# A helical minibinder on a Rhizobium PAS domain

The target is a PAS domain-containing protein from Rhizobium, and the surface that the binder covers has two parts. One is a largely hydrophobic patch on the target's helices. The other is a neighbouring stretch of strand and loop, where aspartates and threonines lie beside a tryptophan and a leucine.

Target sequence: MSLTQSGSADIGSAADLAEAGVFTWDLGTDTVYADTTLAALFGFDAEVAQSGQPIIHFLDRIDAVDKPRIAQAIHEAIVTGAAYQQDYDILRPDGTRASVSAFGRCFRDAAGTPSHYAGIVCPKADERAPQDSLFWHCLQAYHLARQCGQWDMVRHLELALREFGHPLRATEAMH

Starting binder, 68 residues: SQEEYFEAFDWYKEEFKESEELKEAVELYKDKLEEIREEGDPEEVRIFGNLLLMILRIRLKRYRERRQ

The binder lays its third helix across both parts, while its second helix supports one side of the interface through Leu28, Tyr29 and Lys32. All structures and outcomes here come from prediction, and no binding has been measured. Each variant is built on and compared with the parent sequence, meaning the best design at that point.

## Along the target's helices

Variant 1 has arginine in place of Glu44 and glutamate in place of Phe48, both in the binder's third helix. In the parent sequence, Glu44 rests against target Pro68, and the Phe48 ring lies among target Ile56, Leu59, Lys67 and Ala71. Predicted affinity for the target after these replacements: greatly reduced. The binder has no reliable placement, so no new contacts can be read. Putting a carboxylate in mostly nonpolar surroundings is a likely cost, though the charge reversal at position 44 may also contribute.

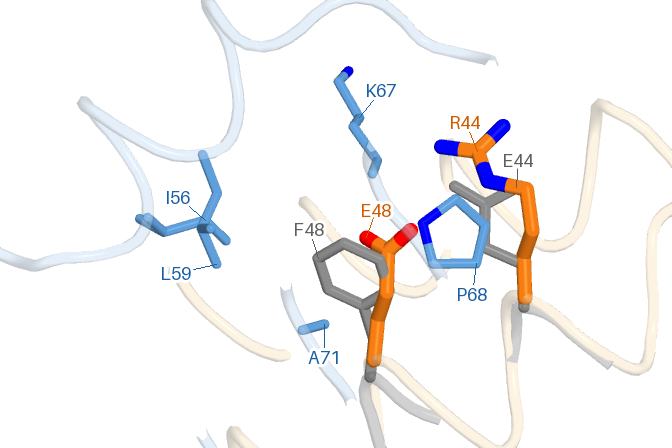
Glutamate in place of Phe48 and arginine in place of Glu44 near target Ile56, Leu59, Lys67, Pro68 and Ala71, with old side chains gray, new ones orange and target residues blue. Here and below, any dashes link polar atoms that lie close in one sampled model; the text follows the consensus of the predictions, so the two can differ.

Variant 2 has serine in place of Phe48 and glutamine in place of Asn50, a third-helix residue that only grazes target His75. If this pair is introduced, binding is predicted to weaken sharply. No dependable bound structure emerges. Serine is too small and polar to cover the surface under the ring, which makes it the likelier cause, although the two effects are not separated.

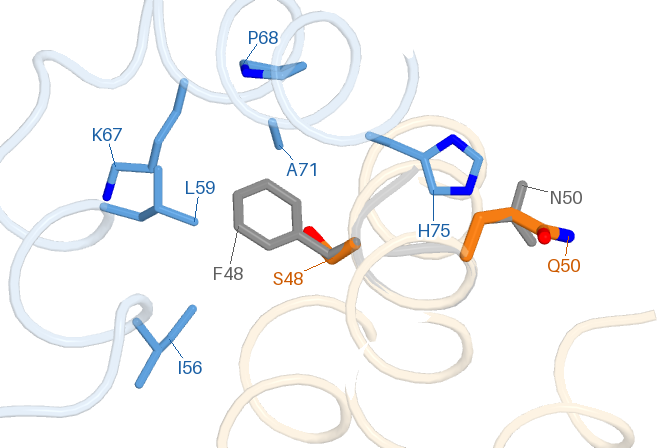
Serine in place of Phe48 and glutamine in place of Asn50, laid onto the parent's pose near target Ile56, Leu59, Lys67, Ala71 and His75.

Variant 3 combines threonine in place of Phe48 with methionine in place of Leu28, which reaches from the second helix to target Pro54 and Ile56. Carrying both, the binder is severely impaired in predicted binding relative to the parent sequence, and its position on the target becomes uncertain. Both original side chains touch target Ile56, so the pair may loosen that area from two sides. Threonine is also a relatively poor helix former.

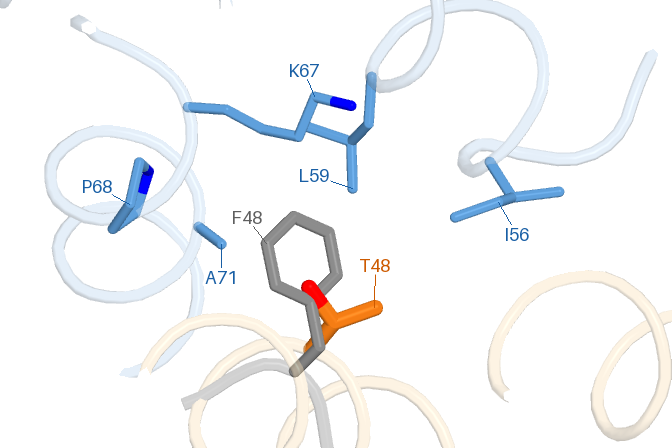
Threonine in place of Phe48, with target Ile56, Leu59, Lys67, Pro68 and Ala71.

## From the helical patch to the strand and loop

Variant 4 has alanine in place of Leu51 and glutamate in place of Arg59, both in the third helix. Leu51 touches target Ala71 and His75. Arg59 lies along target Gly28, Thr29 and Asp30 and forms a hydrogen bond to the Thr29 backbone. In the presence of these replacements, modelled binding appears greatly diminished, with no trustworthy docking arrangement. Alanine probably leaves a gap in the middle of the interface, while glutamate brings negative charge toward target Asp30. Either could account for the loss.

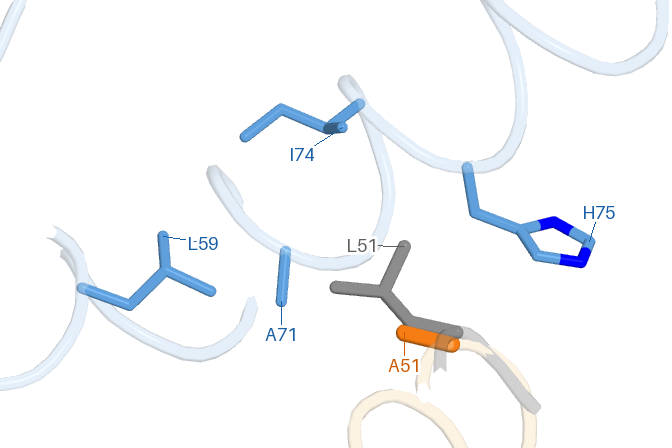
Alanine in place of Leu51, superimposed on the parent's pose beside target Leu59, Ala71, Ile74 and His75.

Variant 5 has leucine in place of Phe48 and aspartate in place of Arg62. Late in the third helix, Arg62 forms a salt bridge with target Asp26 and touches target Gly28. Computed affinity after the two replacements: much lower. The complex is too uncertain to inspect. Leucine keeps position 48 hydrophobic, but aspartate turns an attractive charge pair into a presumably repulsive one, so whether leucine alone would be tolerated remains open.

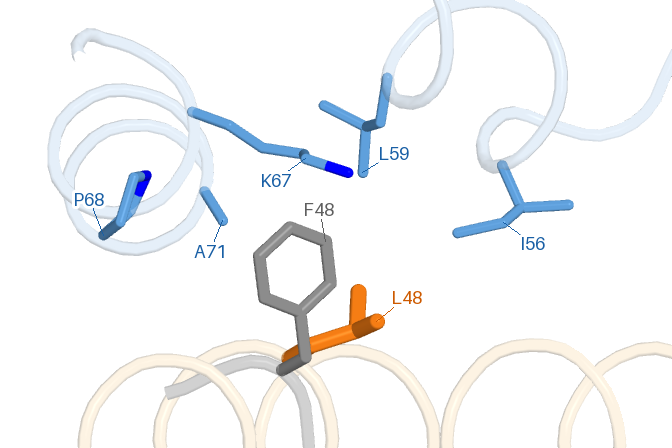
Leucine in place of Phe48, among target Ile56, Leu59, Lys67, Pro68 and Ala71.

Variant 6 has methionine in place of Leu51 and valine in place of Ile58, a third-helix residue that sits against target Leu27 and Pro114. If both are introduced, binding is expected to weaken greatly. The binder finds no well-defined position. Hydrophobic character is preserved at both sites, which suggests that shape matters too: methionine is more flexible than leucine, and valine has less reach than isoleucine.

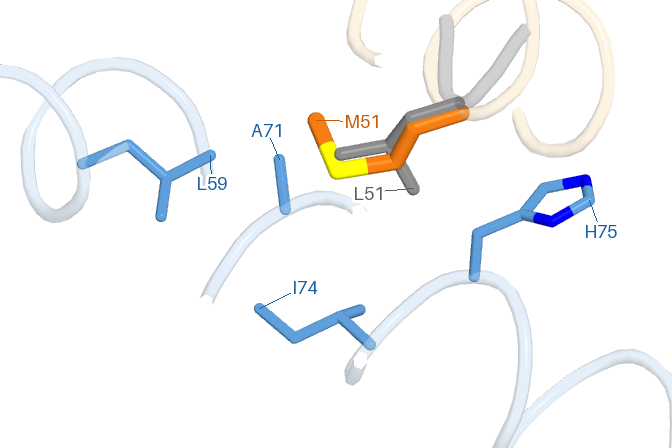
Methionine in place of Leu51, facing target Leu59, Ala71, Ile74 and His75.

Variant 7 has only aspartate in place of Arg59, the residue that hydrogen bonds to the backbone of target Thr29. With it, the binder is strongly impaired in computed binding compared with the parent sequence. No credible interface remains, and here the loss belongs to one position. Aspartate lacks arginine's reach and its hydrogen bond donors, and repulsion from target Asp30 may add to the cost.

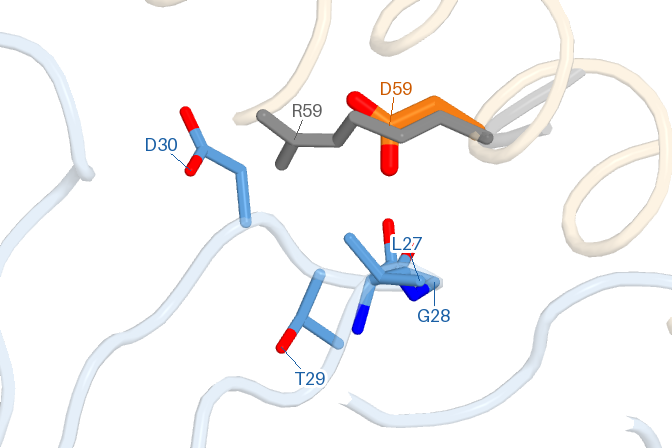
Aspartate in place of Arg59, overlaid on the parent's pose next to target Leu27, Gly28, Thr29 and Asp30.

## The middle of the interface

Variant 8 has phenylalanine in place of Leu51. The parent sequence is still the starting design, where this leucine meets target Ala71 and His75. With phenylalanine present, predicted binding appears enhanced. The ring keeps both contacts and also reaches target Trp25, Ile55, Leu59 and Ile74, while binder Phe48 loses touch with target Leu59. The larger side chain seems to fill a hydrophobic pocket that leucine only partly occupies. Phe51 is carried forward.

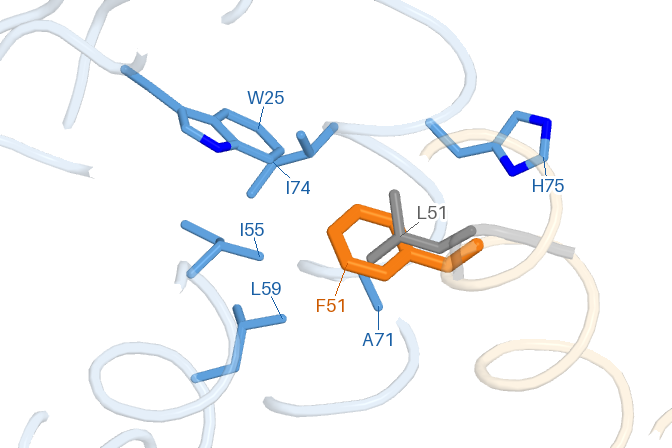
Phenylalanine in place of Leu51, with target Trp25, Ile55, Leu59, Ala71, Ile74 and His75.

Variant 9 has phenylalanine in place of Leu52 and glutamine in place of Glu65. Both positions are in the third helix, and neither original residue makes a lasting contact with the target. Predicted affinity after these replacements: improved. Phe52 now leans on target Ile56, while Gln65 still has no consistent partner. The added hydrophobic contact is the more visible explanation, but the removal of a negative charge is not tested separately. Both replacements join the parent sequence.

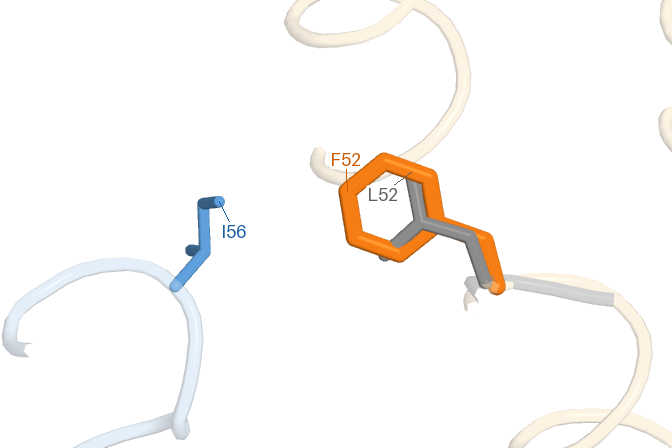
Phenylalanine in place of Leu52, beside target Ile56.

Variant 10 has glutamine in place of Asn50, at the fringe of target His75, and tyrosine in place of Phe51, in the pocket lined by target Trp25, Leu59 and Ile74. If these are introduced, binding is predicted to become far weaker. The bound arrangement is unresolved. Tyrosine's hydroxyl may find neither room nor a hydrogen bond partner in the pocket. Gln50 cannot be excluded as a cause, since variant 2 also carries it and also fares badly.

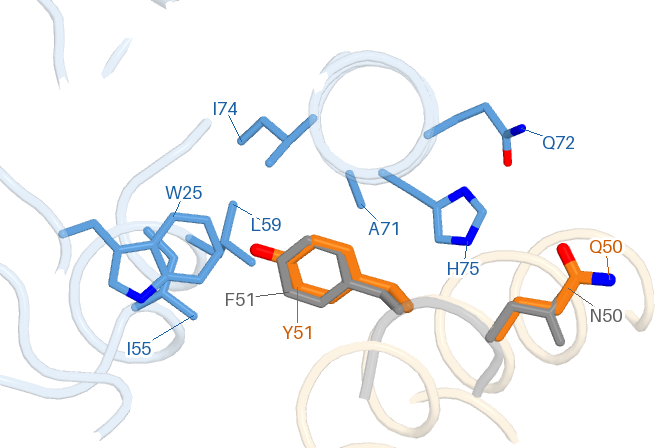
Tyrosine in place of Phe51 and glutamine in place of Asn50, near target Trp25, Ile55, Leu59, Ile74 and His75.

## The loop around target Thr29

Variant 11 has histidine in place of Arg59, whose side chain runs along target Gly28 to Asp30. Carrying this single replacement, the binder falls far below the parent sequence in modelled binding and cannot be placed with confidence. Histidine is not acidic, so repulsion cannot be the whole explanation at this position. The loss of arginine's length, positive charge and backbone hydrogen bond fits both the histidine and aspartate results.

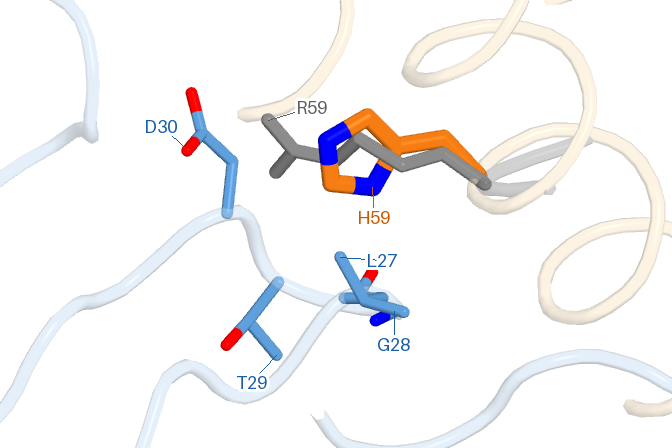
Histidine in place of Arg59, laid onto the parent's pose by target Leu27, Gly28, Thr29 and Asp30.

Variant 12 pairs threonine in place of Arg59 with glutamine in place of Arg46, a third-helix residue that just brushes target Gln72. In the presence of both, computed binding appears heavily diminished, and no clear binding geometry survives. Threonine can donate a hydrogen bond but is probably too short to reach the target loop. That agrees with the single replacements at position 59, though Gln46 may play a part.

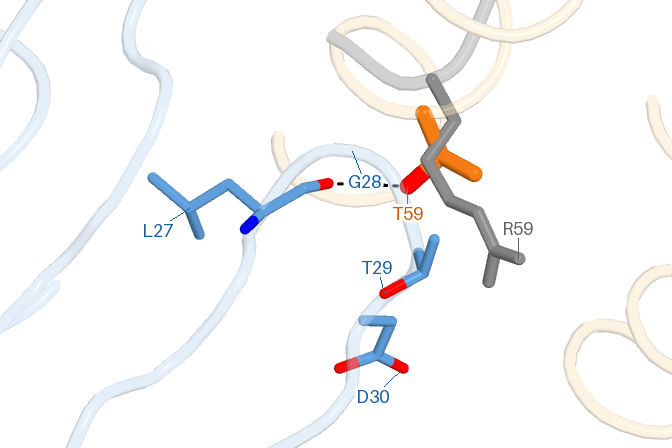
Threonine in place of Arg59, with target Leu27, Gly28, Thr29 and Asp30.

## Around target Pro68 and Ala71

Variant 13 has tyrosine in place of Phe48, which now contacts target Lys67 and Ala71, and aspartate in place of Phe51, the occupant of the hydrophobic pocket. Expected affinity after the pair: drastically reduced. There is no convincing complex from which to read contacts. Exchanging a buried ring for a short, charged side chain could explain the loss by itself, so little can be concluded about tyrosine at position 48.

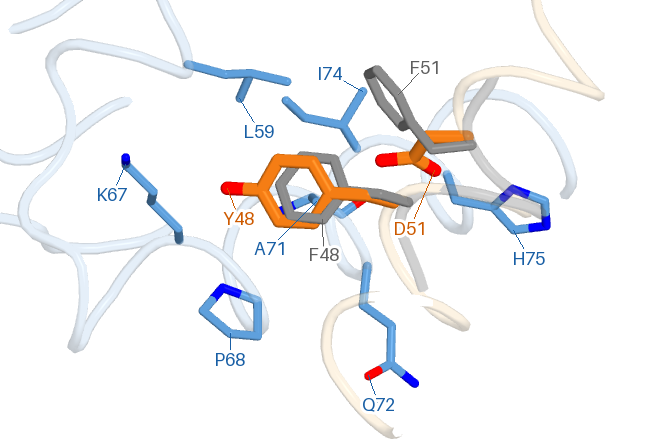
Aspartate in place of Phe51 and tyrosine in place of Phe48, near target Leu59, Lys67, Ala71, Ile74 and His75.

Variant 14 has glutamate in place of Asp10 and valine in place of Glu44. Asp10, in the first helix, has no persistent target contact, and Glu44 lies against target Pro68. If both are introduced, binding is predicted to improve greatly. Val44 touches the same proline, and Glu10 remains without a stable partner on the target, so the contacts alone do not explain the size of the gain. A compact nonpolar side chain may suit the proline ring better than a carboxylate does, and glutamate favors a helix more than aspartate does. Neither can take sole credit, and both are carried forward.

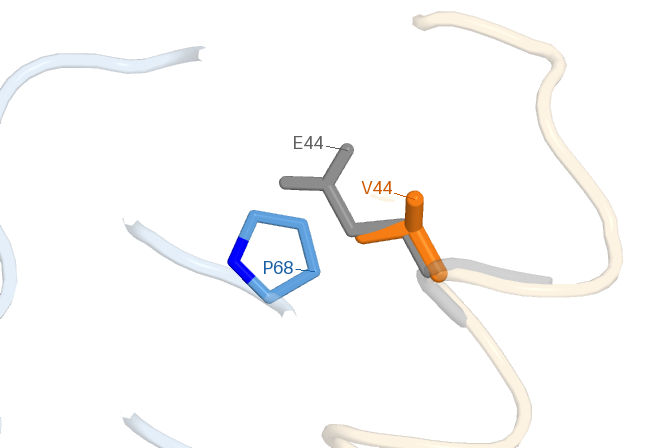
Valine in place of Glu44, beside target Pro68.

Variant 15 has histidine in place of Ile47, a third-helix residue touching target Pro68 and Gln72, and serine in place of Arg59 at the target's Thr29 loop. With these replacements, the binder is greatly impaired in predicted binding relative to the parent sequence, and its placement is unreliable. Serine presumably shares the short reach of the other substitutes for Arg59, which leaves the effect of the more polar residue at position 47 unknown. Neither replacement is kept.

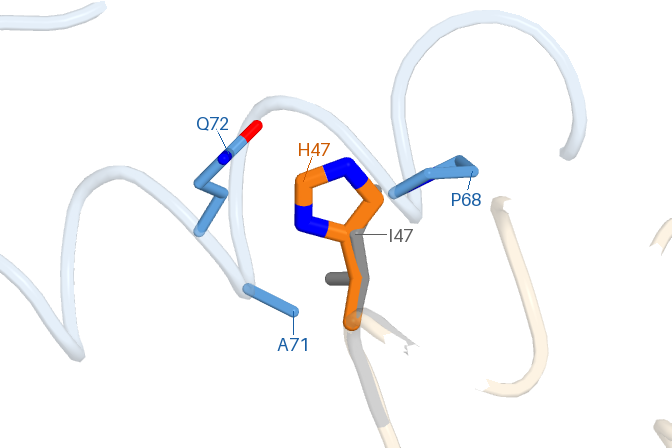
Histidine in place of Ile47, superimposed on the parent's pose near target Pro68, Ala71 and Gln72.

## The whole interface

The best design overall is variant 14, which differs from the start by Glu10, Val44, Phe51, Phe52 and Gln65. Its predicted binding is far better than that of the starting design, and its interface is modelled with confidence.

Final binder sequence: SQEEYFEAFEWYKEEFKESEELKEAVELYKDKLEEIREEGDPEVVRIFGNFFLMILRIRLKRYRQRRQ

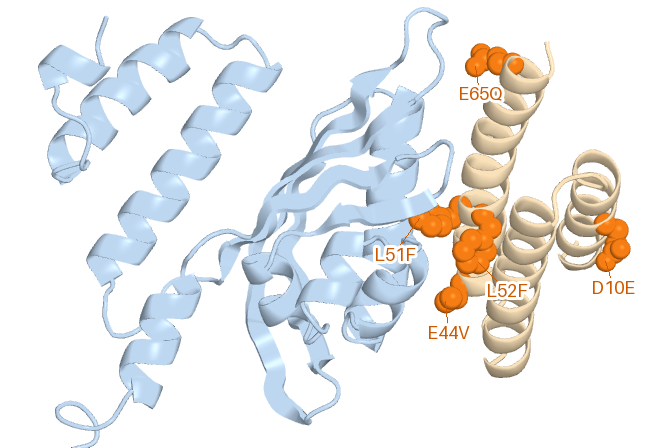
The whole final complex, with the target pale blue, the binder pale orange and the side chains that differ from the start as orange spheres.

On the target's helical patch, the predictions favor well-fitted nonpolar side chains. The clearest case is phenylalanine at binder position 51, in the pocket formed by target Trp25, Ile55, Leu59, Ala71, Ile74 and His75. Variants with alanine, methionine, tyrosine or aspartate there all fare badly, as does every variant that replaces binder Phe48, although each carries a second replacement. Phenylalanine at position 52 against target Ile56 and valine at position 44 against target Pro68 are also favored, again on the evidence of paired replacements.

At the strand and loop, the predictions favor arginine at binder position 59, long enough to hydrogen bond to the backbone of target Thr29. The best design also keeps Arg62 paired with target Asp26, Lys32 with target Asp60 and Tyr29 with target Asp30, along with hydrophobic support from binder Leu28, Ile47, Met54, Ile55 and Ile58, though none of these is tested alone. The changes to avoid, by these predictions, are small or polar side chains at positions 48 and 51, acidic ones facing the target's aspartates, and shorter substitutes for Arg59.